# Reshaping a nanobody against a DUF3461 protein

The target is a DUF3461 family protein from Oceanisphaera.

Target sequence: MSDFPTLIAMGIENTRAIARFKVCHTSTEDQLKIYFHPAQDGCQPASLKFGFSHQDDKTVLGQALSELHLLLGEEPSTTDAKLAIAENLTNLEQVMHAKMEEIRQRLASL

Starting nanobody, numbered sequentially along the chain: QVQLQESGGGLVQAGGSLRLSCAASGSSIRGKIMGWYRQAPGKQREFVAISFSSNRNYAGSVKGRFTISRDNAKNTVYLQMNSLEPEDTAVYYCNVLEGRTLYWGQGTQVTVSA

All structures and binding outcomes here are computed predictions, not measurements.

## Design 1: I33→L and I50→T

The binder's I33, in the CDR1 loop, rests against target A9 and V60, while its I50, in CDR2, touches target M10. Following I33→L and I50→T, the predicted complex is more stable.

L33 now meets target A9 and M10. T50 contacts target M10 and F50 and hydrogen-bonds to the A9 backbone. Either substitution could explain the gain, and together they become the baseline.

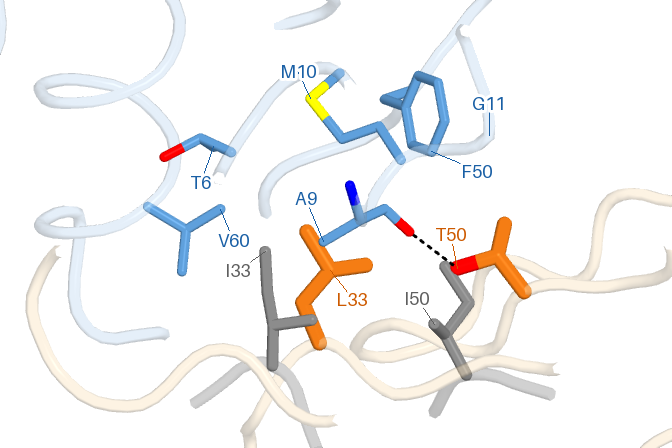
I33→L and I50→T near target A9, M10, F50 and V60, with old side chains gray, new ones orange and target residues blue. Here and below, any dashes link polar atoms that lie close in one sampled model; the text follows the consensus of the predictions, so the two can differ.

## Design 2: T50→L

T50→L replaces the threonine that bonds to the backbone of target A9 with a larger, nonpolar residue. The predicted consequence is better binding.

L50 gives up the hydrogen bond but still touches target M10 and F50, and binder L97 regains a contact with target A9. Leucine probably fits this greasy patch well enough to outweigh the lost bond. It joins the baseline.

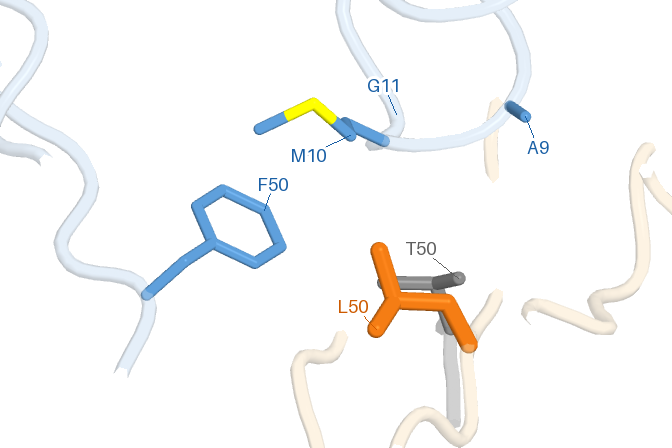
T50→L beside target A9, M10 and F50.

## Design 3: S53→G

In CDR2, binder S53 hydrogen-bonds to target D56. Removing its side chain with S53→G is predicted to leave complex formation about the same.

Glycine only grazes D56, while binder L102 and W104 pick up contacts with target P5 and I8, respectively. The serine's bond seems dispensable, perhaps because water can replace it. The baseline is unchanged.

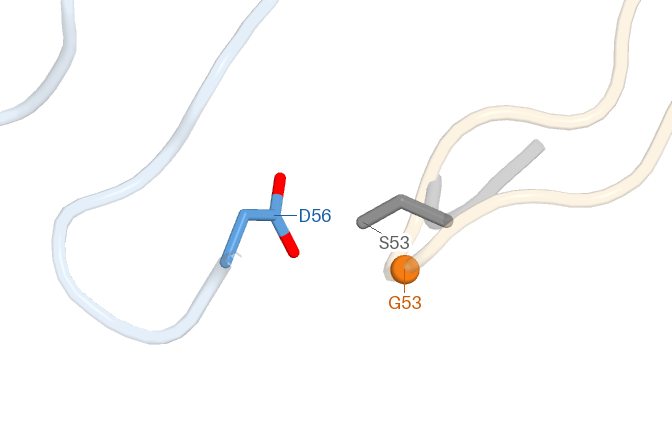
S53→G beside target D56.

## Design 4: L33→T

Binder L33 lies against A9 and M10 on a target helix. On this prediction, L33→T would make binding much weaker.

T33 reaches only A9. Binder L50 also loses target F50, and binder R100 loses a salt bridge to target E87. A smaller, polar side chain probably covers this nonpolar surface poorly, and L33 stays.

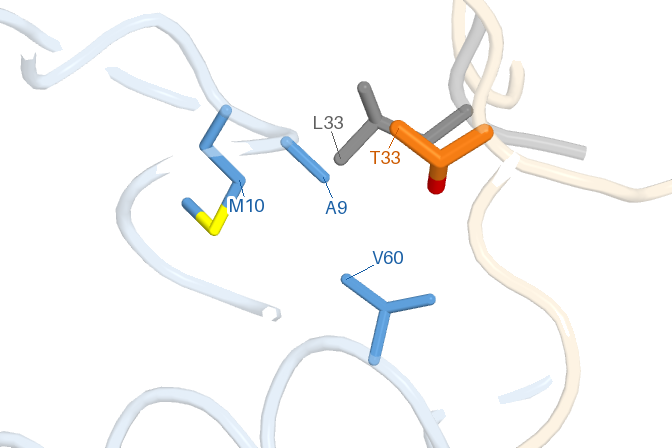
L33→T near target A9, M10 and V60.

## Design 5: F52→Y, S53→G and N55→L

In CDR2, binder F52 touches the target's own F52 and V60, and binder S53 bonds to target D56. Binder N55 contacts target F50 and bonds to the G51 backbone. Were the binder to take on all three substitutions, the expected result would be improved binding.

Y52 keeps the ring contacts and adds hydrogen bonds to target D57 and the backbones of D57, T59 and V60. L55 lies against target F50 and F52, while G53 hardly reaches target D56. In the framework, R45 gains a salt bridge to target E13 as F47 loses its backbone bond there.

Tyrosine's hydroxyl and leucine's fit against aromatic rings are both plausible contributors, though their effects cannot be separated. All three substitutions enter the baseline.

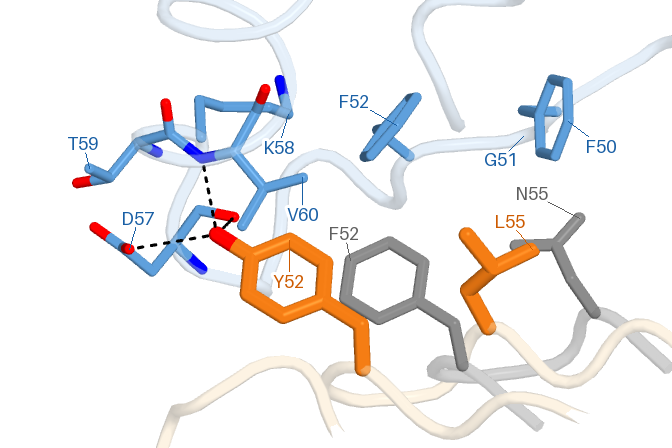
F52→Y and N55→L among target F50, F52, D57, T59 and V60.

## Design 6: L55→V, G99→P and L102→Q

Binder L55 touches target F50 and F52. In CDR3, the G99 backbone bonds to target Q63, and L102 covers target I8 and A9. With these three substitutions, the binder is predicted to be far looser than the baseline.

No reliable pose emerges, so contacts cannot explain the loss. Valine shortens a nonpolar side chain, proline restricts the backbone and glutamine adds polarity, any of which might hurt. None is kept.

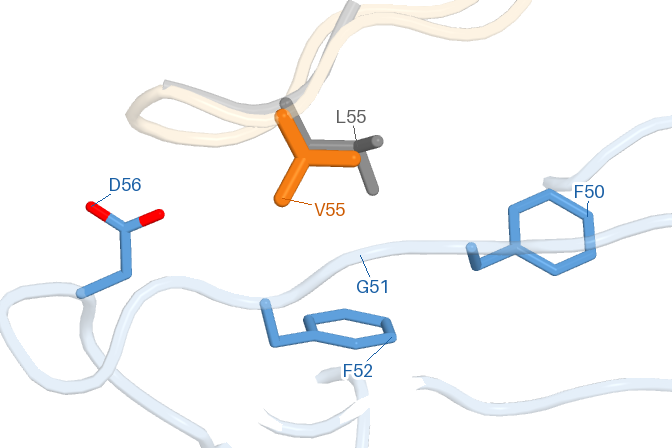
L55→V near target F50, G51 and F52.

## Design 7: Y52→F, L55→R and R100→K

Binder Y52 bonds to target D57, T59 and V60, while L55 sits on target F50 and F52. R100, in CDR3, just brushes target P5. Following the three substitutions, the modelled complex is less stable.

Phenylalanine keeps the ring contacts and adds target F50, but makes none of tyrosine's hydrogen bonds. R55 touches only target F50, and K100 meets target Q63. The missing hydroxyl and a charge on the aromatic patch are both suspects. The baseline stands.

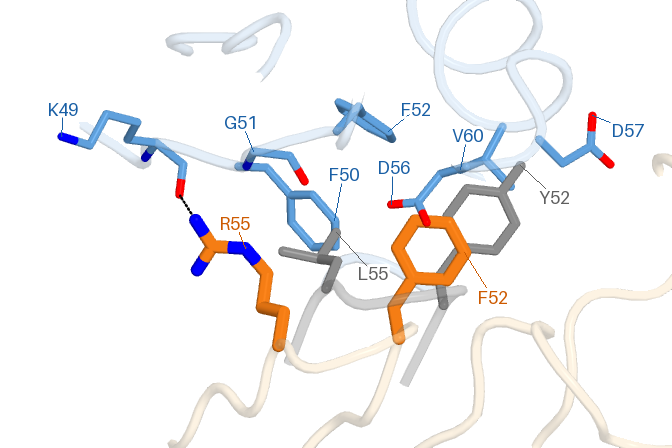
Y52→F and L55→R near target F50, F52, D57 and V60.

## Design 8: L55→V and L102→M

Two binder leucines change while staying nonpolar: L55, on target F50 and F52, and L102, on target I8 and A9. The computed consequence is much worse binding.

The binder cannot be placed with confidence, leaving no contacts to interpret. Shape may matter as much as greasiness here. L55→V also appears in design 6, but never alone, so its role is uncertain. Both leucines stay.

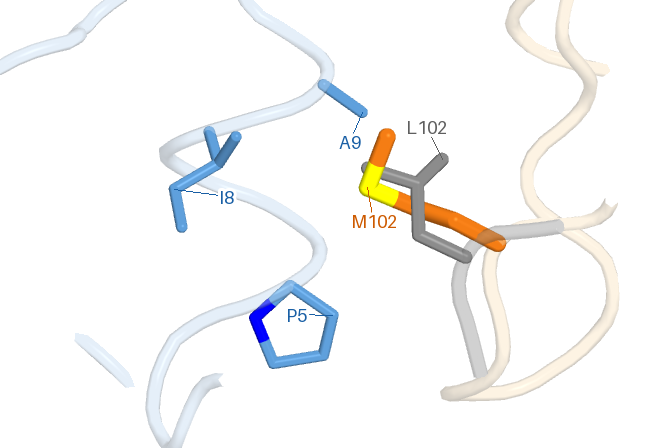
L102→M beside target P5, I8 and A9.

## Design 9: L33→Y, L50→F and R100→I

Binder L33 contacts target A9 and V60, L50 contacts target M10, and R100 skims target P5. Together, the substitutions are predicted to strongly disfavor complex formation.

The pose is too uncertain to read. Two bulky rings may crowd the target helix around A9 and M10, although R100→I could contribute too. The baseline is retained.

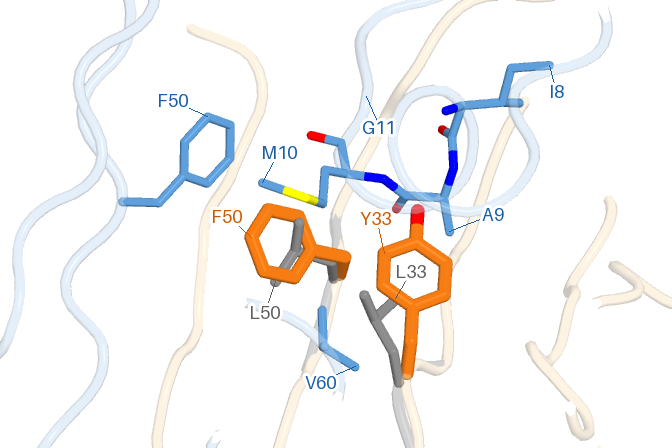
L33→Y and L50→F laid onto the baseline pose, near target A9, M10, F50 and V60.

## Design 10: S54→K

Binder S54, in CDR2, hydrogen-bonds to target D56 through both backbone and side chain. On this prediction, S54→K would make binding weaker.

K54 makes only glancing contact with target Q55 and D56. Binder Y52 and N57 also lose their bonds to the backbones of target T59 and K49, respectively. A positive charge near aspartate apparently cannot make up for well-placed hydrogen bonds, and S54 stays.

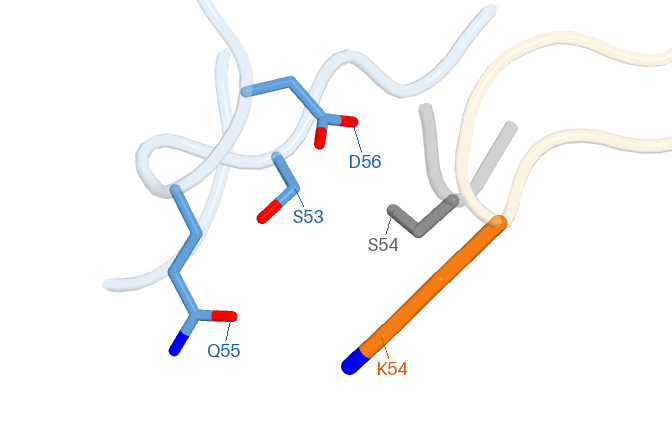
S54→K beside target Q55 and D56.

## Design 11: G53→A and L102→I

Binder G53 scarcely meets target D56, while L102 rests on target I8 and A9. Were the binder to adopt both substitutions, the predicted result would be weaker binding.

A53 now presses against target D56, I102 adds target P5, and binder R100 forms salt bridges with target E67 and E87. Binder R45 loses some contact with target E13, but overall the contacts do not explain the decline. Neither substitution is kept.

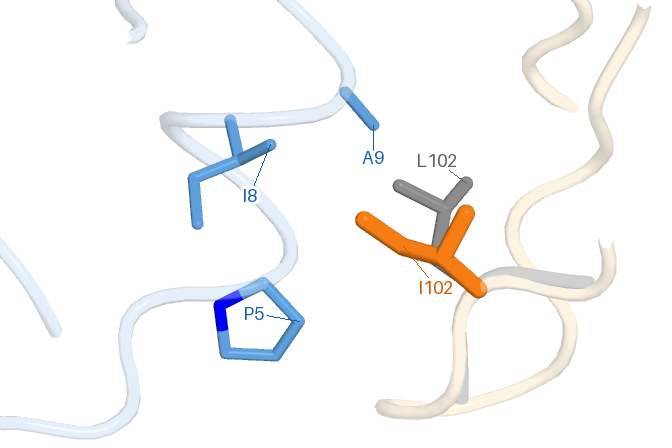
L102→I near target P5, I8 and A9, with the old binder laid onto the new pose.

## Design 12: L102→S

Binder L102 covers the nonpolar side chains of target I8 and A9. With L102→S alone, the binder is expected to hold far more loosely than the baseline.

S102 only skirts target P5 and A9, and binder R45 loses its salt bridge to target E13. Serine is probably too small and polar to bury this face of the helix, and new framework hydrogen bonds do not appear to compensate. L102 stays.

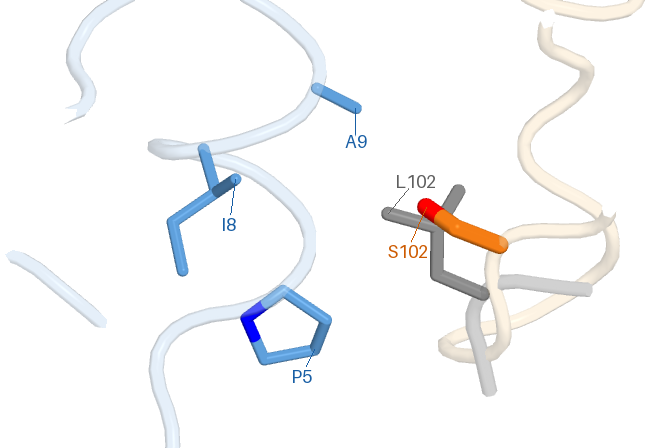
L102→S beside target P5, I8 and A9.

## Design 13: S54→T and L97→A

Binder S54 bonds to target D56, and L97, in CDR3, leans on target P5 and T6. Following S54→T and L97→A, the predicted complex is much less stable.

There is no dependable pose to inspect. Alanine might leave a gap against the helix, or threonine's extra methyl might disturb the bonds to D56. The baseline carries on.

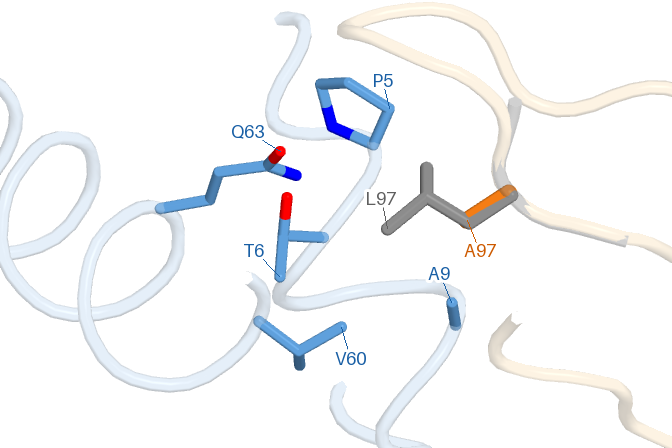
L97→A laid onto the baseline pose, near target P5, T6 and A9.

## Design 14: L50→I and R100→P

Binder L50 sits against target M10, and R100 lightly touches target P5. The predicted consequence of L50→I with R100→P is worse binding.

I50 contacts target M10 and F50, while P100 grazes target P5 and Q63. At target E13, binder F47 gains contacts and R45 loses its salt bridge. Isoleucine's branching near the backbone may fit less well, or proline may strain CDR3. Neither is carried forward.

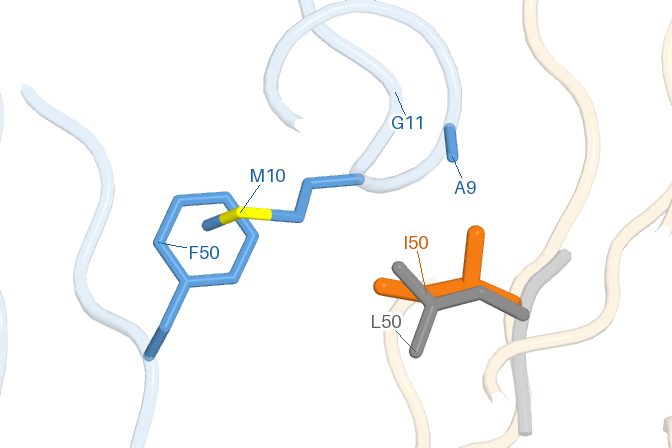
L50→I beside target A9, M10 and F50.

## Design 15: Y52→W, S54→K and N57→S

All three CDR2 residues make hydrogen bonds: Y52 to target D57, T59 and V60, S54 to target D56, and N57 to the backbone of target K49. N57 also touches target F50. The substitutions are computed to strongly disfavor complex formation.

W52 still lies against target F52 and V60 but lacks tyrosine's bonds, and neither K54 nor S57 holds a lasting contact. The drop exceeds that of S54→K alone, suggesting that the changes at 52, 57 or both add to the cost. The baseline remains.

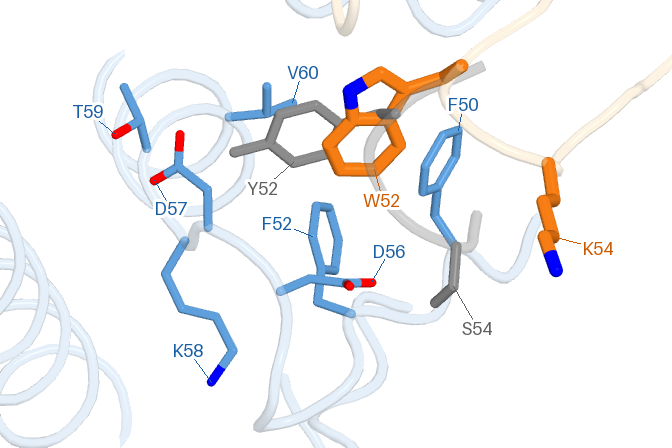
Y52→W and S54→K near target F52, D56, D57 and V60.

## Design 16: S54→R

Binder S54, with its hydrogen bonds to target D56, gives way to a long, positively charged side chain. On this prediction, S54→R would make binding about as strong as before.

R54 keeps the backbone bond to D56, forms a salt bridge with it and bonds to target Q55, though binder Y52 loses its bond to target T59. Staying engaged with D56 may be why arginine is tolerated where lysine is not. The baseline keeps serine.

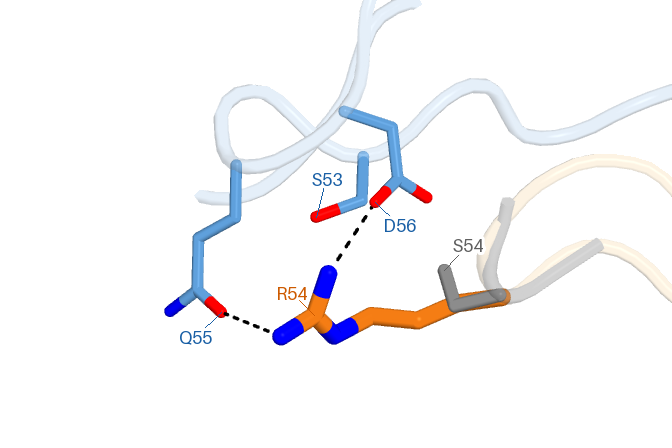
S54→R beside target Q55 and D56.

## Design 17: S54→D, N57→G and L102→D

Binder S54 bonds to target D56, N57 engages target K49 and F50, and L102 covers target I8 and A9. Were the binder to take on these substitutions, the expected result would be a large loss of binding.

No trustworthy pose is available to show why. D54 might repel target D56, glycine removes a contacting side chain, and D102 would bring a charge to a nonpolar surface. None is adopted.

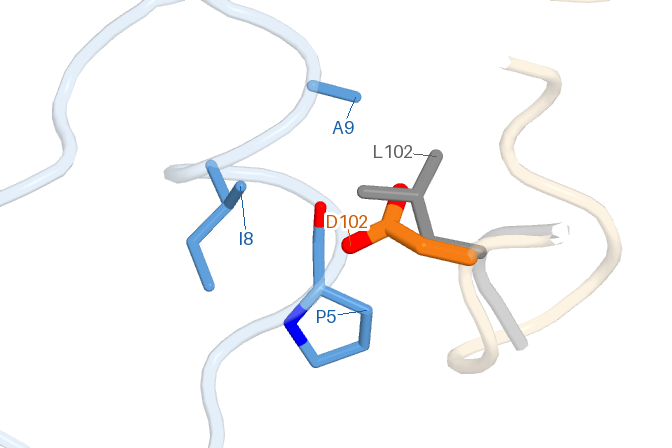
L102→D laid onto the baseline pose, near target P5, I8 and A9.

## What this target wants from a binder

Design 5 is the best overall, with far better predicted binding than the starting nanobody and a confidently modelled interface. It carries I33→L, I50→L, F52→Y, S53→G and N55→L.

Final sequence: QVQLQESGGGLVQAGGSLRLSCAASGSSIRGKLMGWYRQAPGKQREFVALSYGSLRNYAGSVKGRFTISRDNAKNTVYLQMNSLEPEDTAVYYCNVLEGRTLYWGQGTQVTVSA

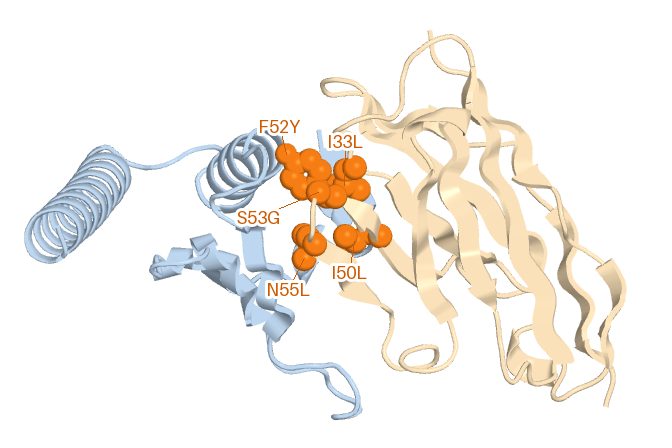
The final complex, with the target pale blue, the binder pale orange and side chains that differ from the start as orange spheres.

The predictions favor medium-sized nonpolar side chains along the target helix from P5 to M10, supplied by binder leucines 33, 50, 97 and 102. Single substitutions support this at 33, 50 and 102, where small polar residues fare worse. Another leucine, at 55, covers target F50 and F52.

Around that core, they favor well-placed hydrogen bonds: tyrosine at binder 52 for target D57, T59 and V60, serine or arginine at 54 for target D56, and asparagine at 57 for the target K49 backbone. The evidence for 52, 55, 57 and 97 comes only from combined substitutions. Binder position 53 accepts serine or glycine. Framework Y37, R45 and F47 and the G99 backbone complete the interface.

The predictions argue against lysine at binder 54 and against shrinking the leucines or making them polar. More tentatively, they discourage aromatic rings at 33 and 50 and proline in CDR3. Even designs with conservative nonpolar swaps lose predicted affinity, so a close match in shape appears to matter more than extra contacts.